Mutations in a nanobody designed against a DUF4435 domain-containing protein

The target was a DUF4435 domain-containing protein from Prevotellaceae.

Target sequence: MDRNILKDALVGVNGRRDVDLLVSLSKQHYDELENGSGNALKECHFIDSSTALSINFFLLYEKLHPEATVIFEWDKSSPLKVGGKSNLDVKVDKGKKVIYYESKFLEPYYMSNSRFTDSYFMIENYYDHWKFTEDKLTDILRSFQSLTYYNASQLFRHLLAIVNHIIHNKDEYENVSIVELNSISWEMENEFIDLLKLTSRSKSHAIKRFKILKEEELIVKDMFQKIIEDYISDIIPNNLTLLFETSRYNNVIDLIDNHEGFKKRYFIK

Starting nanobody sequence: QVQLVESGGGLVQPGRSLRLSCAASGYDSSIRYMAWYRQAPGKQRELVASIISSGSTNYADSVKGRFTISRDNGKNTVYLQMNSLKPEDTAVYYCNVFVFDYWGQGTQVTVSS

Backbone model:
Amino acid sequence: MDRNILKDALVGVNGRRDVDLLVSLSKQHYDELENGSGNALKECHFIDSSTALSINFFLLYEKLHPEATVIFEWDKSSPLKVGGKSNLDVKVDKGKKVIYYESKFLEPYYMSNSRFTDSYFMIENYYDHWKFTEDKLTDILRSFQSLTYYNASQLFRHLLAIVNHIIHNKDEYENVSIVELNSISWEMENEFIDLLKLTSRSKSHAIKRFKILKEEELIVKDMFQKIIEDYISDIIPNNLTLLFETSRYNNVIDLIDNHEGFKKRYFIK
Amino acid sequence: QVQLVESGGGLVQPGRSLRLSCAASGYDSSIRYMAWYRQAPGKQRELVASIISSGSTNYADSVKGRFTISRDNGKNTVYLQMNSLKPEDTAVYYCNVFVFDYWGQGTQVTVSS
């Protein structure tokens, strides 16, 4: 599906592309965005930006949950011995539970699954203390790459980053019981599909893609659960449970008290 | 425990066809992902084809256009239709319904004059 069709529909609903944040940035959060990769400070003002979506949601969340610490563009994880860092969009620290979020907006609807670079197939590069063979690792990575649309490869890189951060920074997790990687996404409403004004053929292809995306998400949840049970639970501290979860912004709106401005900006219903 | 039984292998001449089957048993929920792998002597096991419950498929480049994966969701059975077989397709073929821990003994396919 063409990104411009998705963008134009969203701009049409809102009347313009450039928008103010729903909550003003604190000095701290301004600095987190400025020091992050890419153009986060600029992108947080575009209605079609996944950065804007996550910042608006989690700033609203922070206002309602003063006991939680919200950090944007978390890059303190240097989990990979080779290559670049794996930045996560948002870290939410609730004391006994820490949640690392990867946020998706329009990307699932125009992008396909990515591939692993060759360095991920070398057991010595990212897999300290893991108890699998290179053959098993290869089977795992090829299974993720066999998916069409859901970006399992990116999420697995994030999982590696979190596991390696835990292993090398155990003192930061002494009072933590649960660490969660959460893939949080905007789900396209049926009413939004009608706004795309697709031909019957293009609409049929889009609906098929959405069904495949949902099935692949369930497959990845099953695969990550198995990997955590078989290979990760024994190498992280015994007091710590690692979870992989998926969420929809559409389904967790009560975390921000059903904020009307957020709903009006991102949803049709 | 899940058991996988592969069948349909054999000795065939180049250019001929075979249809492989894999029946999964001992599984108490719907199987979302099914795949065929193959392993030739002295080589690493490779993914040949995969299929999810909606019918979406992926193929290795070496078999595209010649092999077709399909499934019967009601029977938890996956099939591999192998057309225009080449000597390079000679291998033990394994099915997999989940990540790698559920392998059977496989079925031998030999393509030889």

All structures and effects on binding were computed, and none was measured experimentally.

The first candidate changed N to Y at position 58 of the nanobody (numbered sequentially), in CDR2. N58 had rested against target S146 and hydrogen-bonded to its backbone. Predicted affinity rose, making this the best design so far. Y58 lost the hydrogen bond but still lay against S146, suggesting that a broad ring served better there than a small amide.

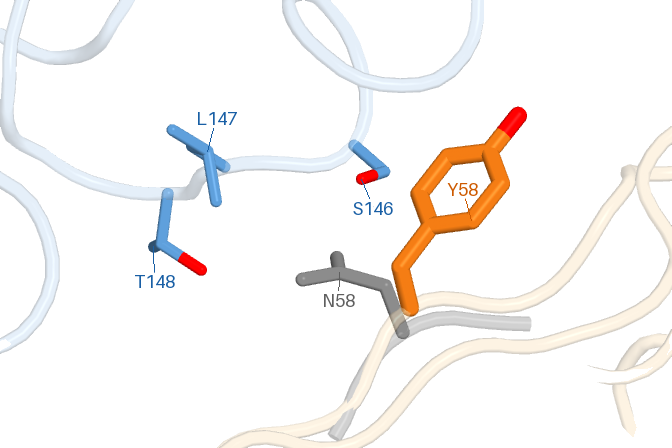
N to Y at position 58, with the old side chain gray, the new one orange and target S146, L147 and T148 blue. Only one of the repeated predictions is pictured each time, with dashes for its possible hydrogen bonds; only those that persist from model to model count as bonds in the text.

The second candidate combined T to N at position 57 in CDR2 with D to L at position 101 in CDR3. T57 had made no lasting contact, while D101 formed salt bridges with target K136 and K226, near the like-charged D230. Together, the mutations disfavored predicted binding and were dropped. N57 grazed target T148, and L101 leaned on K226. Losing the salt bridges may have outweighed any relief from repulsion, although neither mutation was tested alone.

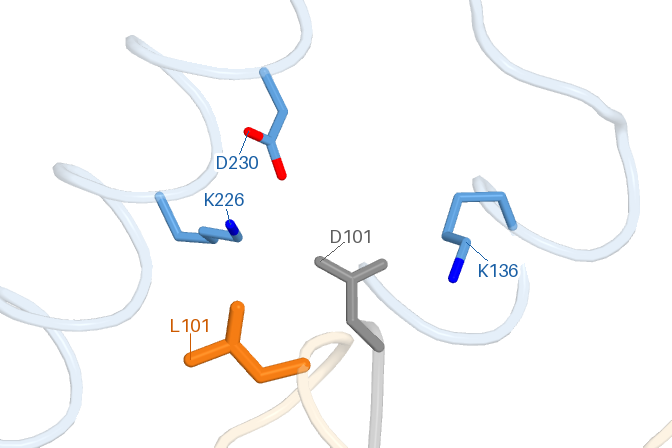
D to L at position 101, with target K136, K226 and D230.

The third candidate paired S to Y at position 54 in CDR2 with F to Y at position 100 in CDR3. S54 had hydrogen-bonded to target E215 through backbone and side chain. F100 had made a backbone hydrogen bond to target K136 and nestled against I140, M223, K226 and I227. The modelled grip loosened, and the pair was discarded. Y54 touched E215 without hydrogen bonds, and Y100 had no stable partner. Binder R32 gained contact with E215, while binder F98 left target D222. Lost hydrogen bonding and lost packing may both have contributed.

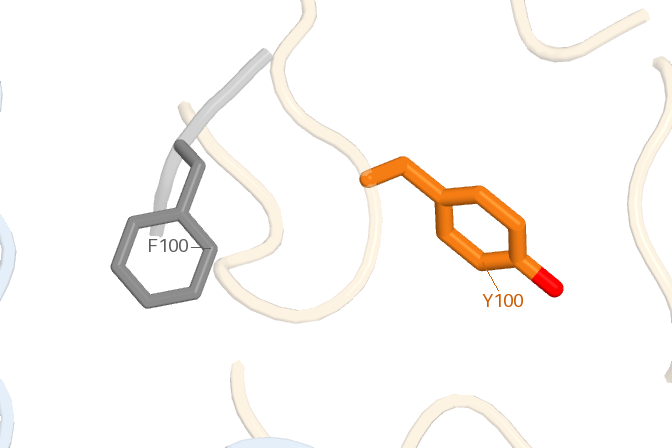
F to Y at position 100, with the old binder laid onto the new pose and no target residue close enough to draw.

The fourth candidate again changed F to Y at position 100, the site of that largely hydrophobic packing, now with S to R at position 53 in CDR2, where serine only brushed target E215. Computed binding went up, and both mutations joined Y58 in the best design so far. R53 made a backbone hydrogen bond to E215, whose negative charge may also have suited arginine. Y100 scarcely reached target K226, but binder F98 moved from D222 onto I140, M223 and I227. This repacking plausibly compensated for the departure of F100, though neither mutation could be credited alone.

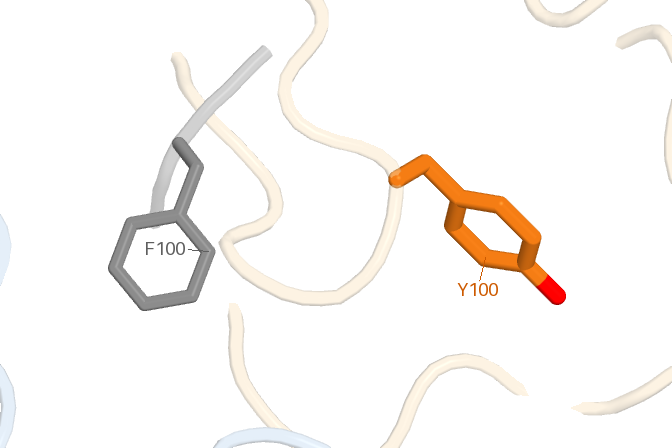
F to Y at position 100, with the old binder superposed on this candidate's pose and no target residue near enough to show.

The fifth candidate changed Y to F at position 58, removing the hydroxyl from the ring against target S146. Predicted affinity was about level, and Y58 stayed. F58 made the same contact, implying that the ring mattered more than its hydroxyl.

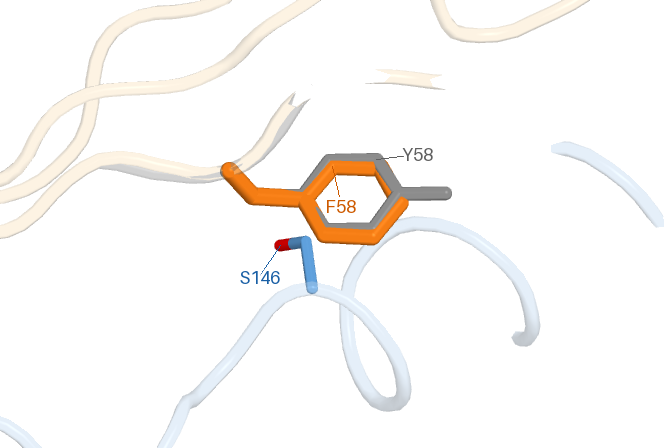
Y to F at position 58, beside target S146.

The sixth candidate changed S to N at position 50, a CDR2 residue that hydrogen-bonded to target S146. Applied to the best design so far, the mutation disfavored modelled binding and was not kept. N50 retained a hydrogen bond to S146, but binder Y33 in CDR1 lost its packing against target S143. The larger amide may have disturbed the neighboring fit.

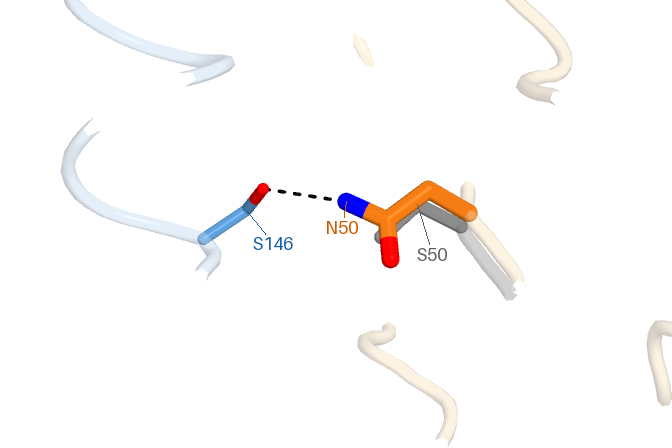
S to N at position 50, beside target S146.

The seventh candidate changed I to K at position 52 in CDR2, where isoleucine lay against E215 and I219 on a target helix. The predicted grip loosened greatly, so I52 remained. The variant could not be placed reliably, leaving its contacts unknown. A flexible, charged lysine probably replaced the nonpolar packing poorly, despite the nearby glutamate.

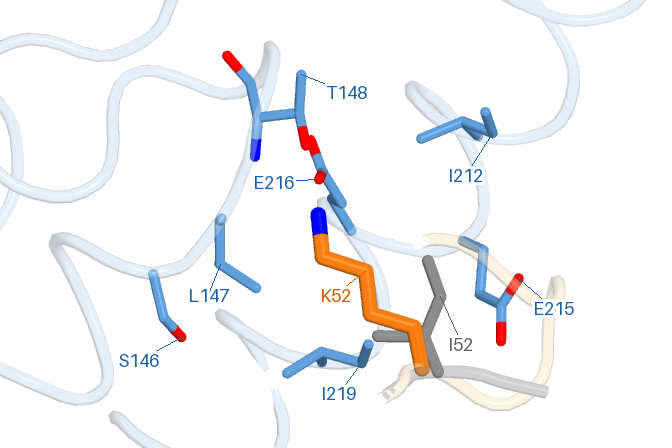
I to K at position 52, laid onto the earlier pose, with target residues including I212, E215, E216 and I219.

The eighth candidate changed R to T at position 32 in CDR1. R32 had stretched across target L218 and I219 and formed a salt bridge with D222. With threonine in place, expected binding fell sharply, and R32 was retained. T32 reached only I219. Arginine apparently suited this helix because its long stem covered hydrophobic residues while its tip paired with an acid.

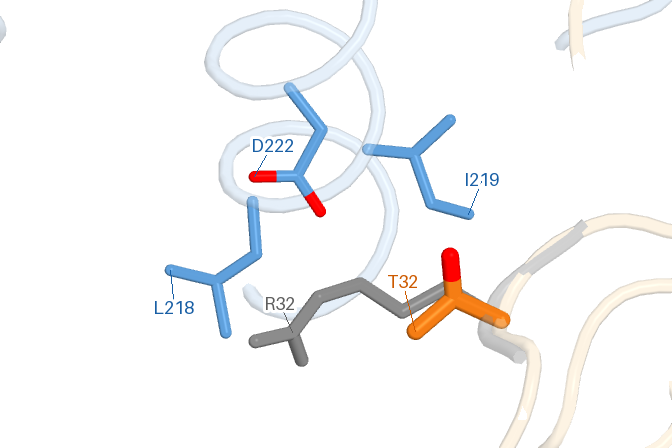
R to T at position 32, with target L218, I219 and D222.

The ninth candidate changed Y to K at position 58, replacing the ring on target S146 with a charged chain. Predicted affinity dropped steeply, and the mutation was set aside. No dependable pose emerged, so contacts could not explain the loss, although it was consistent with a preference for a flat, uncharged side chain.

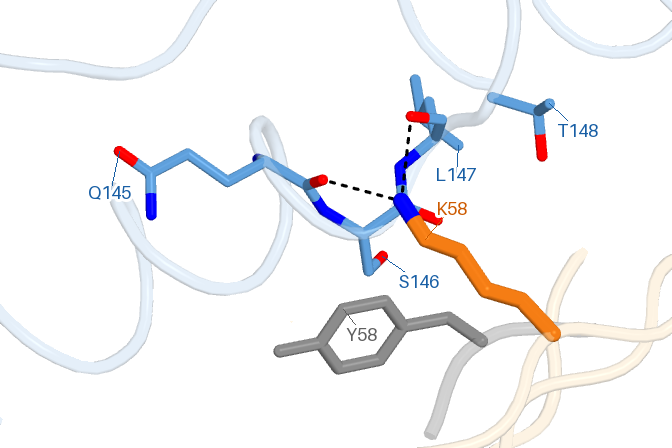
Y to K at position 58, with target Q145, S146, L147 and T148.

The tenth candidate combined I to N at position 52 with F to I at position 98 in CDR3. I52 had touched target E215 and I219, and F98 had covered I140, M223 and I227. The pair strongly disfavored computed binding and was rejected. The binding geometry was uncertain. Added polarity at one hydrophobic patch and reduced bulk at the other could each have been responsible.

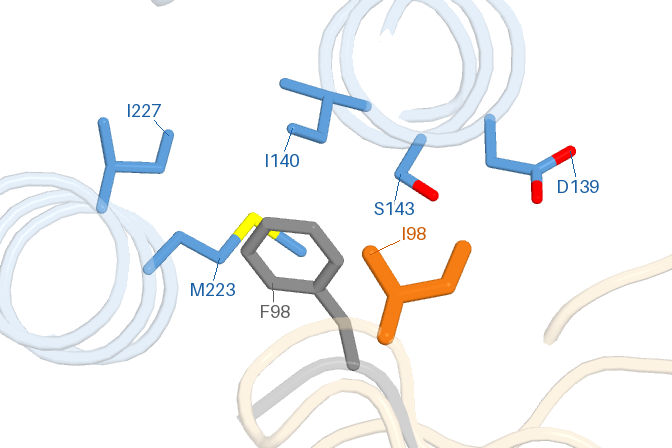
F to I at position 98, laid onto the earlier pose, with target D139, I140, S143, M223 and I227.

The eleventh candidate altered the residues on those same patches, with I to V at position 52 and F to L at position 98. The modelled grip slackened greatly, and neither mutation was kept. V52 preserved the contacts with target E215 and I219, whereas L98 found no lasting partner. Binder Y100 settled on target K226, but binder Y33 lost S143 and M223, and framework L47 lost R142. Hydrophobic character alone thus seemed insufficient, though the cost could not be divided between the mutations.

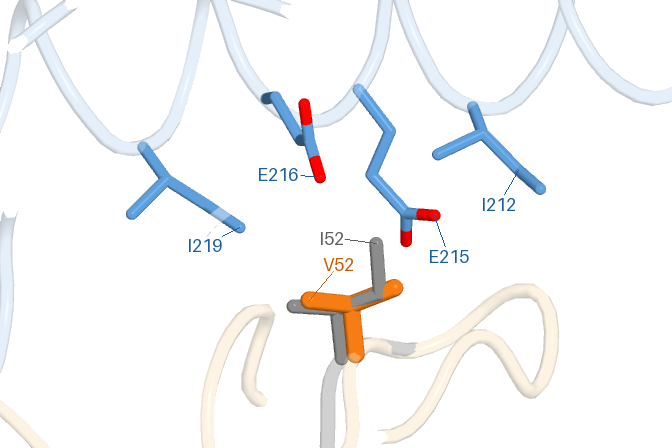
I to V at position 52, with target I212, E215, E216 and I219.

The twelfth candidate changed S to E at position 50, replacing the serine hydrogen-bonded to target S146. Once glutamate was introduced, predicted binding went far down, and S50 stayed. No trustworthy pose was available. Considered alongside the asparagine variant, the result suggested limited room here, with burial of a charge perhaps adding to the penalty.

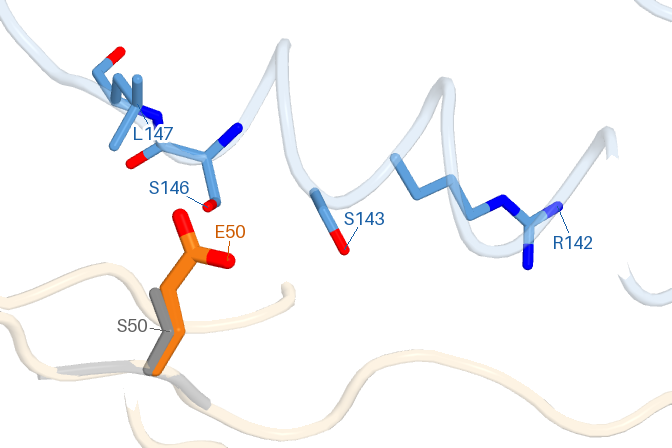
S to E at position 50, laid onto the earlier pose, with target R142, S143, S146 and L147.

The thirteenth candidate changed Y to N at position 58, exchanging the ring against target S146 for the starting residue. Computed affinity declined, so Y58 was kept. N58 touched S146 and regained the hydrogen bond to its backbone, while binder Y33 lost target S143. As in the first candidate, aromatic packing appeared to be worth more than that bond.

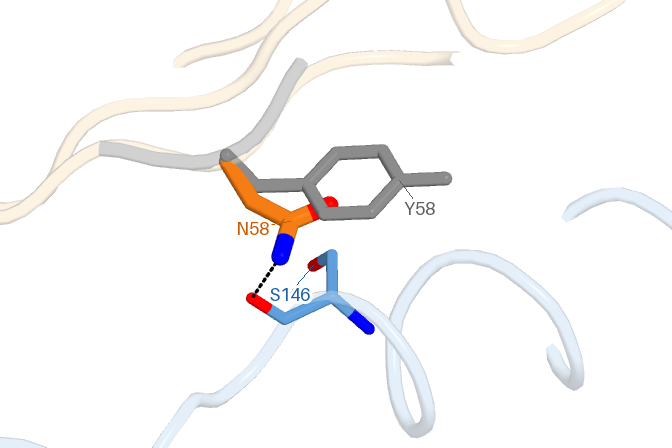
Y to N at position 58, beside target S146.

The fourteenth candidate changed F to G at position 98, removing the side chain that covered target I140, M223 and I227. This disfavored predicted binding and was not adopted. G98 made no persistent contact, and binder Y33 lost target S143 and M223. Binder V99 shifted from D222 to M223, while binder Y100 and Q44 packed against target K136 and T138, respectively. These adjustments may have cushioned the loss, which was milder than when positions 52 and 98 changed together.

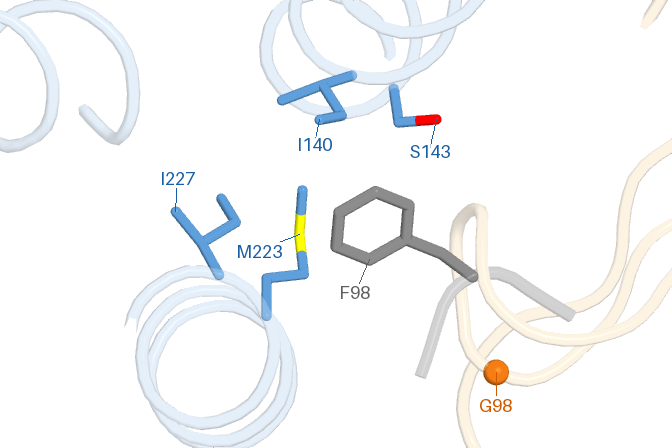
F to G at position 98, with target I140, S143, M223 and I227.

The best design overall was the fourth candidate, carrying N to Y at position 58, S to R at position 53 and F to Y at position 100. It was predicted to bind far better than the start, with moderate confidence in its modelled interface.

Final sequence: QVQLVESGGGLVQPGRSLRLSCAASGYDSSIRYMAWYRQAPGKQRELVASIIRSGSTYYADSVKGRFTISRDNGKNTVYLQMNSLKPEDTAVYYCNVFVYDYWGQGTQVTVSS

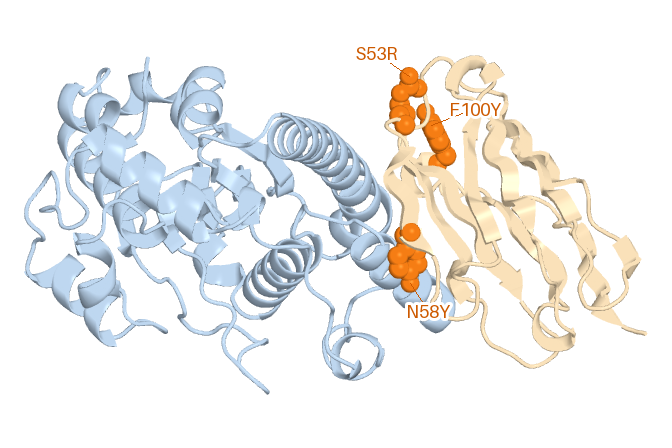
The final complex, with the target pale blue, the binder pale orange and side chains differing from the start as orange spheres.

Against this largely helical site, the predictions favored a long, positive R32 spanning target L218, I219 and D222, a nonpolar I52 against E215 and I219, and an aromatic F98 over I140, M223 and I227. Around target S146, they favored a small hydrogen-bonding serine at position 50 and either Y or F at position 58. Paired mutations gave less direct support for hydrogen bonds from binder R53 and S54 to target E215, and for an acidic D101 near target K136. Y100 was favored only in the company of R53. Binder Y33 and framework Y37, Q44, R45, L47 and W103 also lined the interface but were never varied. The predictions argued against lysine at position 52 or 58, larger polar residues at 50, shortening R32 and removing the ring of F98.